# Editing a minibinder against HisH

HisH is the glutamine-hydrolyzing subunit of imidazole glycerol phosphate synthase, a bacterial enzyme of histidine biosynthesis. The site here is a strand of HisH flanked by helices and loops, and the binder is a 69-residue miniprotein.

Target sequence: MFESLKKSLSEKPYLGICLGLQVLFSLSEESPKDKGLNIFPEKVERLTKKRNLKIPHMGWNQVEFKKDHFINNDIPNSSNFYFVHSFASKKLNEKNVFSQTEHGEIFNSAVLHENIIGVQFHPEKSGDPGLKFLKNFIDWKI

Starting binder: QQEHIIYFEANGLSYTLIVRPSEKDDKLIVYVVLLGKKYKVSLRELARIIRMLEAGNHDLSIFEEYHDQ

Folding the sequences together gives this model.
């Protein structure tokens, strides 16, 4: 599976959803025995519980895009997307941060490198903003 | 005919959609890749597969495996 995926990642638009974001990193604390694709040398880490916030982060939350990109065309900043996860990217080179979200702490809710996009949220379950995100991705040509 | 790769999870199992435009019309051709096997699917079949995976059934043996020519 990873060999076919590696070839596709070098040539084709890739969208990794939830686990598909995490596999882009060198290591995820969610699956510490499995090596990632090391597109990003950083790690995916468990969310820190703050106050009365629940882990897993489950439900609708705002996504703050940090860059303009074809993928977020016509999606209002701070649009709500659906999340269900206990692990996230927290440390990442600023150039690769596409969006951030707050749940007790700020984490990178979308990451970007060339043809590769990873999102922690589930656009397929996020109503109109999610459908627009997916349509933009399918219309994106590189 | 650029292919788009979408990787996501249902019920703890990861799978990949490969989406490309048909050369004959404006429709999309969709492949599902699961557990090292690739299946060319209609939209109706894709919806069925998604429901199966969400219900914890990842036995796609009722679908014919696609092999590149």
């Amino acid at each position: 599976m990873f060999e076919s995926l590696k070839k596709s990642l070098s040539e084709k638009p890739y969208l990794g959803i939830c686990l598909g974001l995490q596999v882009l990193f060198s290591l995820s604390e969610e699956s510490p025995k499995d090596k990632g694709l090391n597109i990003f040398p950083e790690k995916v880490e468990r969310l820190t519980k703050k106050r009365n916030l629940k882990i897993p982060h489950m439900g609708w939350n705002q996504v703050e895009f940090k860059k303009d990109h074809f993928i977020n065309n016509d999606i209002p900043n701070s649009s709500n997307f659906y999340f269900v996860h206990s692990f996230a990217s927290k440390k990442l080179n600023e150039k690769n941060v596409f969006s951030q979200t707050e749940h007790g702490e700020i984490f990178n809710s979308a990451v970007l490198h060339e043809n590769i996009i990873g999102v922690q949220f589930h656009p397929e379950k996020s109503g109109d903003p999610g459908l627009k995100f997916l349509k933009n991705f399918i219309d994106w040509k590189i | 005919q650029q292919e788009h790769i979408i990787y996501f999870e249902a019920n703890g199992l990861s799978y990949t959609l490969i989406v490309r435009p048909s050369e004959k019309d404006d429709k999309l051709i969709v492949y599902v890749v699961l557990l090292g096997k690739k299946y060319k699917v209609s939209l109706r079949e894709l919806a069925r597969i998604i429901r199966m995976l969400e219900a914890g059934n990842h036995d796609l043996s009722i679908f014919e495996e696609y092999h590149d020519q």

Nothing here has been made or tested in a lab, so all structures and binding effects are predictions.

The binder's first strand pairs with the target's, with backbone hydrogen bonds from binder I5 and Y7 to target P13, L15 and I17. Each mutant is built on and compared with the reference, the best design so far, beginning with the starting binder. Changes are always in the binder.

## V19I/R48Q/I49M

What does V19I/R48Q/I49M do to affinity? Nothing meaningful: predicted affinity holds steady.

Binder V19, on the second strand, rests against target I138, and the slightly larger isoleucine does the same. Helix positions 48 and 49 have no lasting contact with the target before or after. The changes are not kept.

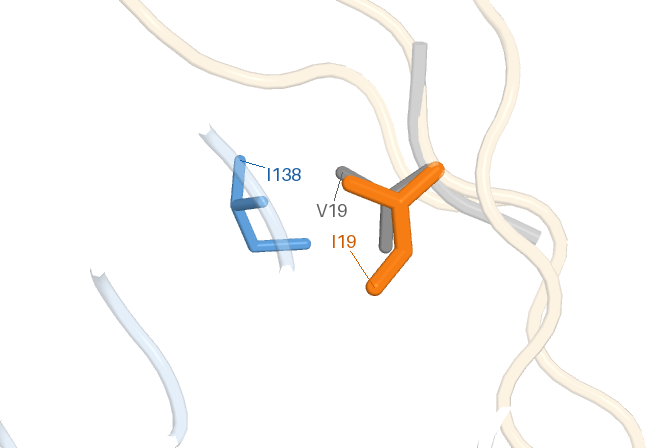
V19I beside target I138, with the old side chain in gray, the new one in orange and the target in blue. The close-ups each come from a single predicted structure, whose polar contacts are dashed; the description keeps to bonds found in a majority of the models.

## Y7E/F8K/E9K

Suppose we introduce Y7E/F8K/E9K along the first strand. Is binding predicted to drop? Yes, it is.

Glutamate at binder position 7 keeps the backbone hydrogen bonds and the contact with target Y14, but loses the tyrosine's packing on target L5 and G20. Binder K8 still touches target I17 and adds a salt bridge to E124, while binder K9 still meets target L19. The new ion pair may be poor compensation for putting charges on a greasy surface.

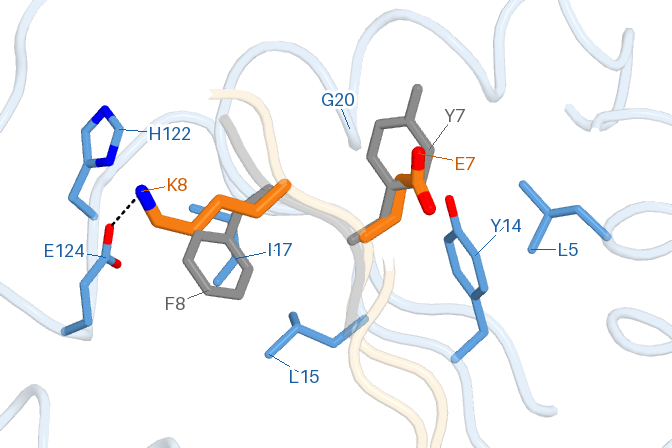
Y7E and F8K among target L5, Y14, I17, G20 and E124.

## E3S/I6S

Is E3S/I6S likely to improve, impair or maintain binding? It likely impairs it severely.

In the reference, binder E3 forms a salt bridge from the N-terminal loop to target K12, and binder I6 packs against target I17 and F137. The mutant has no reliable modelled pose. Serine offers neither the charge nor the hydrophobic bulk, so either loss could matter.

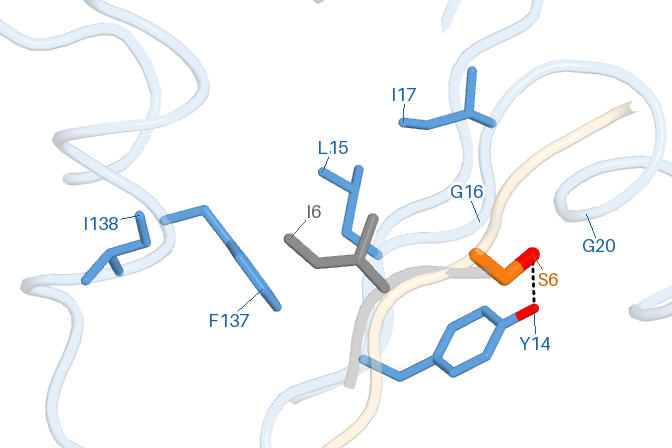
I6S with target L15, I17, F137 and I138.

## H4L/Y7W

Does H4L/Y7W reduce binding? Yes, the predicted reduction is large.

Binder H4, on the first strand, lies against target P13, F137 and I138 and hydrogen bonds to the backbone of F137, I138 and W140. Leucine has no ring or polar side-chain atoms, and tryptophan may be too broad for the tyrosine's place by target L5 and G20. Both ideas are inferences, since the mutant cannot be placed with confidence.

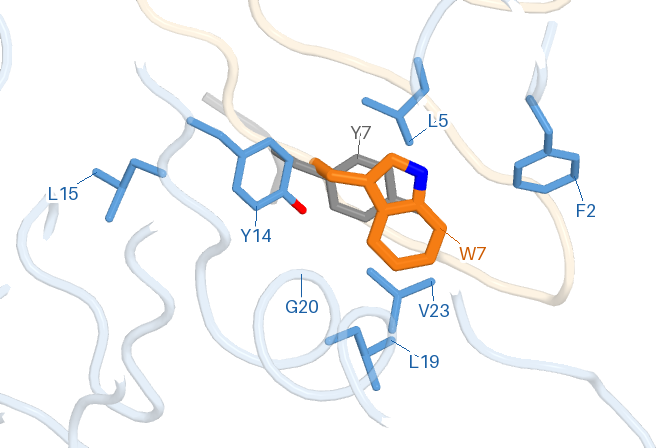
Y7W near target L5, Y14, L19, G20 and V23.

## H4L/I6V/V19F

How does H4L/I6V/V19F compare with the reference? It probably binds far less well.

No dependable pose emerges. Besides replacing the histidine, this mutant shortens the side chain facing target I17 and F137 and puts a bulky ring beside target I138. H4L is shared with the previous mutant, which makes it a suspect without proving the case.

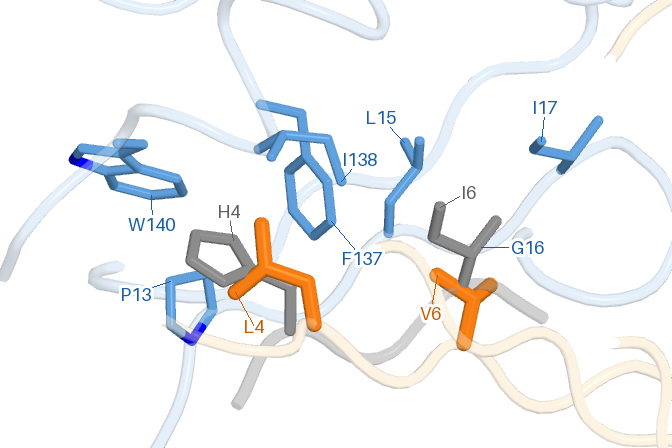
H4L and I6V facing target P13, I17, F137, I138 and W140.

## Q2D/E3K

What does Q2D/E3K do to affinity? It lowers predicted affinity sharply.

Binder Q2, in the N-terminal loop, touches target P13 and K141 and hydrogen bonds to the backbone of I142. Aspartate is shorter, and E3K puts a positive charge where the salt bridge to target K12 was. Repulsion is plausible, though the mutant's pose is too uncertain to show it.

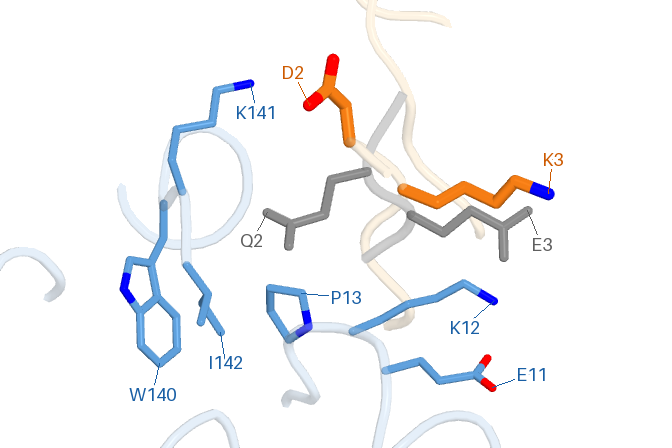
Q2D and E3K near target K12, P13, K141 and I142.

## I5R/I6A

If we make I5R/I6A, is binding expected to drop? Yes, and steeply.

Binder I5 packs on target S8, K12 and Y14, while binder I6 points to the other side of the paired strands. Arginine brings a positive charge near target K12, and alanine gives up most of the bulk facing I17 and F137. Disturbing both faces may explain why no convincing complex forms in the model.

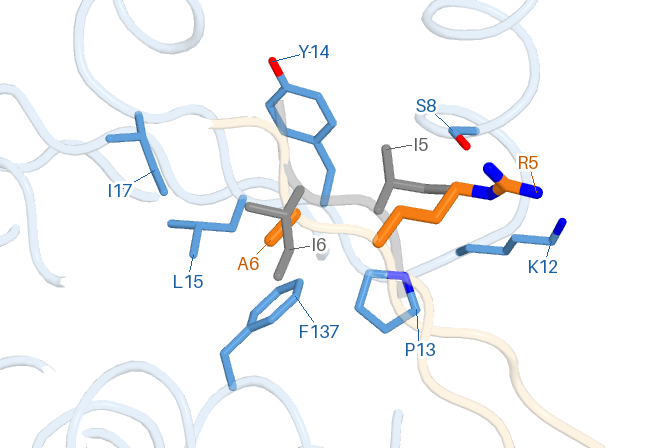
I5R and I6A with target S8, K12, Y14, I17 and F137.

## I5R/I6V/Y7F

Would I5R/I6V/Y7F improve, impair or maintain binding? It likely impairs it a great deal.

Again the binder has no trustworthy position. Valine preserves more bulk than alanine, and phenylalanine keeps the ring that faces target L5, Y14 and G20. The recurring arginine is the most drastic change, but I6V has also appeared in a weaker mutant, so the blame cannot be assigned.

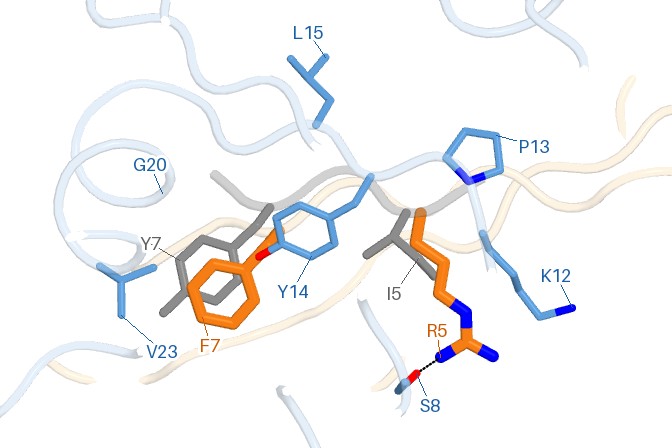
Y7F and I5R alongside target S8, K12, Y14, G20 and V23.

## Q2K/H4N/S14K

Does Q2K/H4N/S14K reduce binding? Yes, by a wide margin in the prediction.

Binder position 2 now carries a positive charge near target K141. Asparagine at position 4 can hydrogen bond but lacks the ring that lies on target P13, F137 and I138. Binder S14, on the second strand, only grazes target L19 to begin with. Without a credible new pose, these effects cannot be separated.

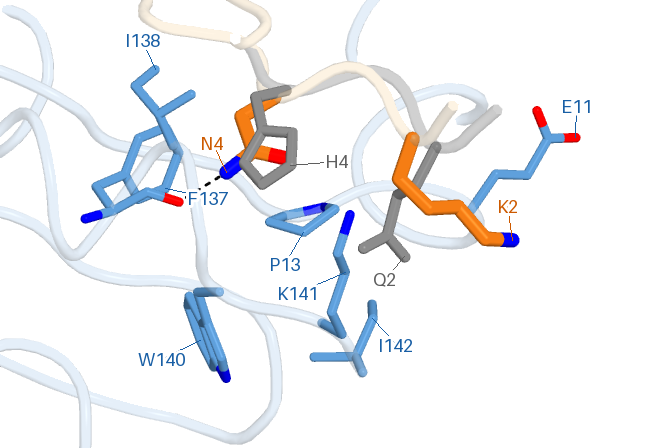
H4N and Q2K near target P13, F137, I138, K141 and I142.

## I6Y/F8Y

How does I6Y/F8Y measure up to the reference? It probably falls far short.

Binder I6 and F8 both contact target I17. The changes add hydroxyl groups to this hydrophobic face, and position 6 also gains a rigid ring. Crowding or poorly satisfied polar groups could be why the model finds no secure pose.

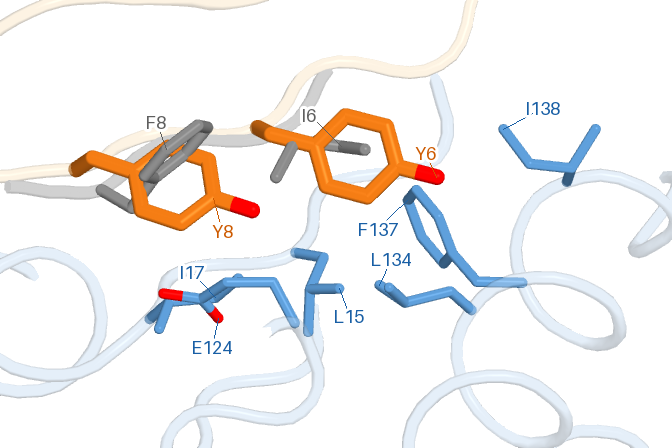
I6Y and F8Y by target L15, I17, E124 and F137.

## E3V/I6M

What does E3V/I6M do to affinity? It lowers it, according to the prediction.

Valine cannot form the salt bridge with target K12. Methionine keeps binder position 6 hydrophobic, but is more flexible than isoleucine and may sit less snugly on target I17 and F137. The drop is milder than with E3S/I6S, although this pose is also uncertain.

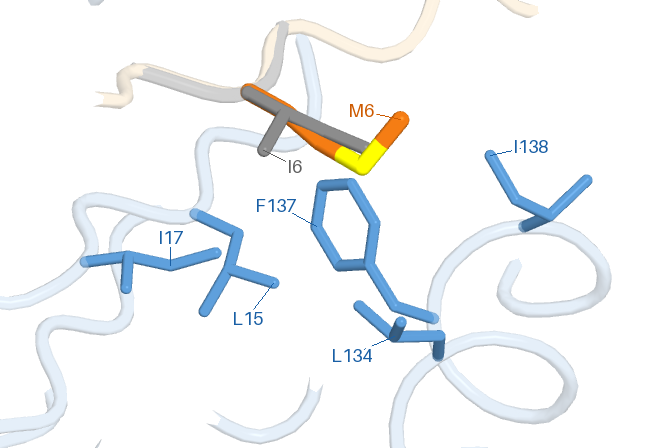
I6M facing target L15, I17, L134 and F137.

## H4Y/Y7F/I49M

Assume we introduce H4Y/Y7F/I49M. Is binding predicted to drop? No, it is predicted to rise.

Binder Y4 keeps the histidine's packing and its hydrogen bonds to the backbone of target I138 and W140, losing the one to F137 and gaining one to K141. Binder F7 retains the tyrosine's contacts and adds target L19 and V23, suggesting that a ring without a hydroxyl settles well among these nonpolar residues. Binder M49 makes no steady contact.

The two rings are the likelier contributors, though neither is tested alone. All three changes carry forward into the new reference.

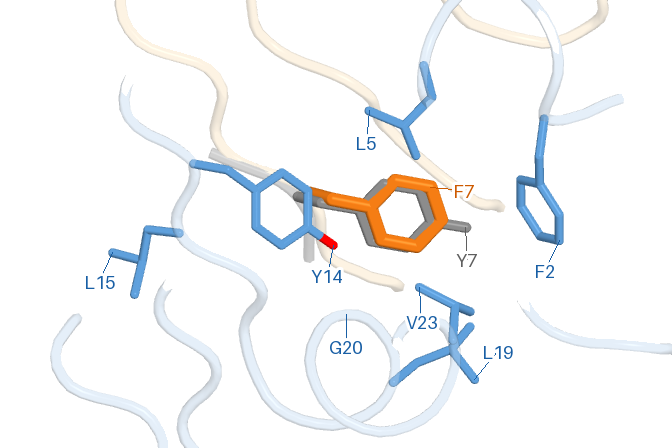
Y7F surrounded by target L5, Y14, L19, G20 and V23.

## Y4A/F7Y

Should Y4A/F7Y improve, impair or maintain binding? It likely impairs it badly.

Alanine removes the ring that covers target P13, F137 and I138, and no reliable pose remains. Tyrosine at binder position 7 is compatible with the starting complex, so the missing ring at position 4 is the stronger suspect.

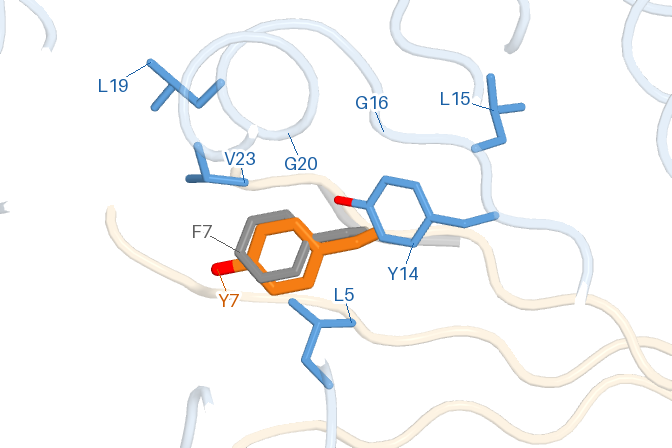
F7Y next to target L5, Y14, L19, G20 and V23.

## Q2M/P21K

Does Q2M/P21K reduce binding? No, it greatly increases predicted binding.

In the current reference, binder Q2 touches only target P13, and methionine keeps that contact with a less polar side chain. Binder P21, on the second strand, has no regular partner, whereas lysine there forms a salt bridge with target D139. Elsewhere, L43 on the binder's helix gains packing on target L131, L134 and K135, and binder Y4 loses its hydrogen bond to target K141.

The salt bridge and helix packing could both help, and removing a proline may let the strand settle differently. Both changes are kept, making this the reference.

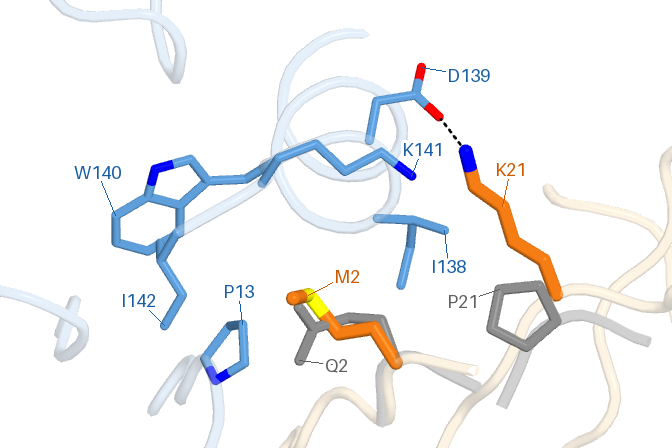
Q2M and P21K near target P13, I138, D139 and K141.

## Y4E/F7H/E9A

How does Y4E/F7H/E9A fare against the reference? It probably does far worse.

Glutamate replaces the ring on target P13, F137 and I138 with a charge. Histidine brings polarity to the patch of target L5, Y14, G20 and V23, and alanine shortens the side chain touching target L19. The mutant cannot be confidently placed, plausibly because both aromatic contacts are altered at once.

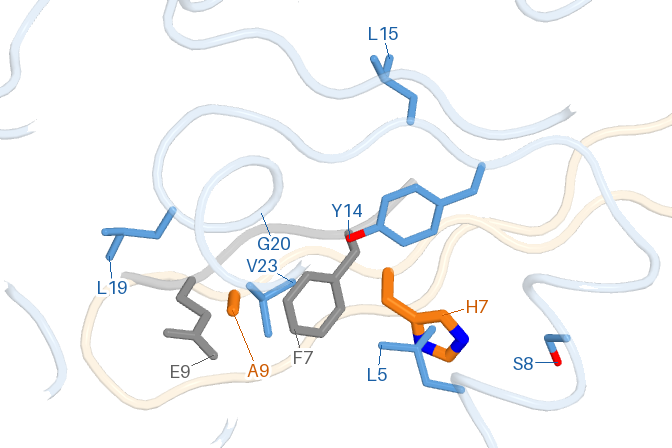
F7H and E9A, laid onto the earlier design's pose, with target L5, Y14, L19, G20 and V23.

## I6L/E9P/E54L

What does I6L/E9P/E54L do to affinity? Very little: predicted affinity stays about level.

Binder L6 keeps target F137 and trades I17 for L15, while binder F8 and I50 pick up contact with I17. Binder P9 touches target L19 and G20, as binder F7 loses G20. On the binder's helix, L54 merely brushes target H122 and E124.

That last change sacrifices the glutamate's hydrogen bond to target H122 and salt bridge to K125, but also removes a negative charge close to E124. Gains and losses may cancel, and the reference stays as it is.

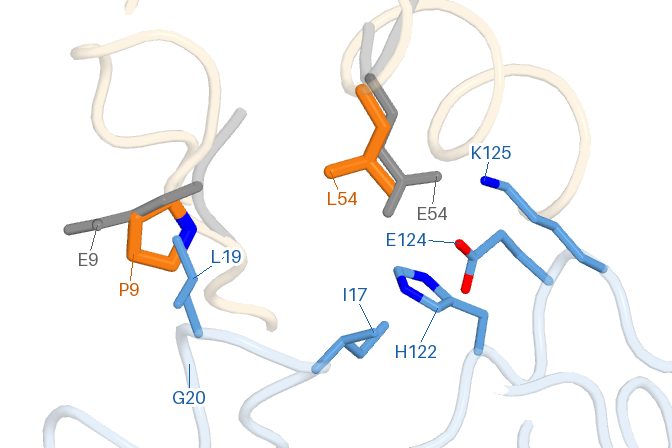
E54L and E9P with target L19, G20, H122, E124 and K125.

## Y4W/L43A/A47M

Suppose we make Y4W/L43A/A47M. Is binding predicted to drop? Yes, by a lot.

Binder W4 preserves the tyrosine's contacts and adds a hydrogen bond to the backbone of target F137. On the helix, however, binder A43 loses target L131, L134 and K135, and binder M47 loses the alanine's contact with target E124. Binder I5, F7 and K21 also stop packing on target S8, V23 and D139, respectively.

The losses suggest a poorly seated helix, although the larger ring could also be shifting the binder.

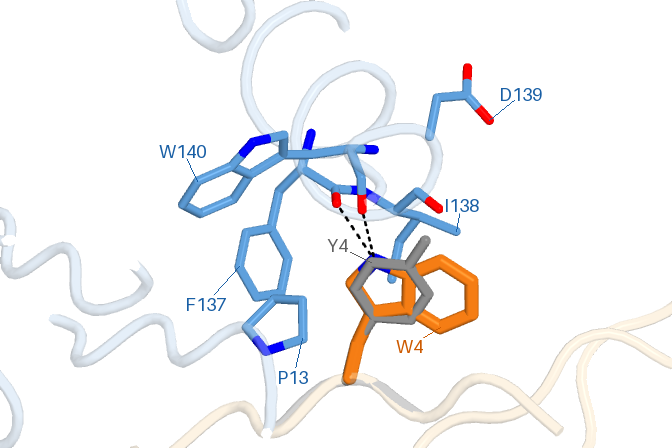
Y4W against target P13, F137, I138 and W140.

## The best design

The best design is the reference produced by Q2M/P21K. It carries Q2M/H4Y/Y7F/P21K/I49M relative to the start, has a confidently modelled interface and is predicted to bind far better.

Final binder: QMEYIIFFEANGLSYTLIVRKSEKDDKLIVYVVLLGKKYKVSLRELARMIRMLEAGNHDLSIFEEYHDQ

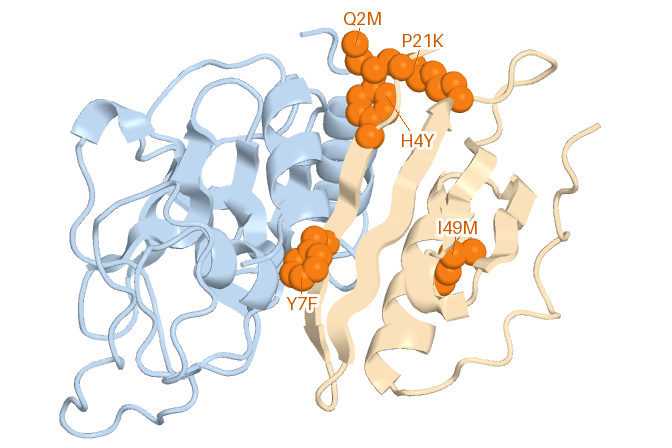
The final complex, with the target in pale blue, the binder in pale orange and side chains that differ from the start as orange spheres.

## What HisH wants from a binder

The predictions favor a strand paired with target P13 through I17, with hydrophobic side chains on both faces. Binder position 4 suits an aromatic ring that can hydrogen bond, such as tyrosine, against target P13, F137 and I138. They also favor isoleucine at 5, isoleucine or leucine at 6, and phenylalanine at 7, facing target L5, Y14, G20 and V23.

Around that strand, the favored design has methionine at 2 on target P13, glutamate at 3 for target K12, and lysine at 21 for target D139. Its helix sets leucine at 43 against target L131, L134 and K135, with a small alanine at 47 by E124. Positions 9 and 54 seem more flexible, and 48 and 49 make no steady contact.

Since every mutant combines changes, the cautions are inferences. The predictions argue against losing the ring at 4 or the negative charge at 3, putting charges at 5 or 7, placing a small, polar or aromatic residue at 6, and giving up the helix packing at 43 and 47.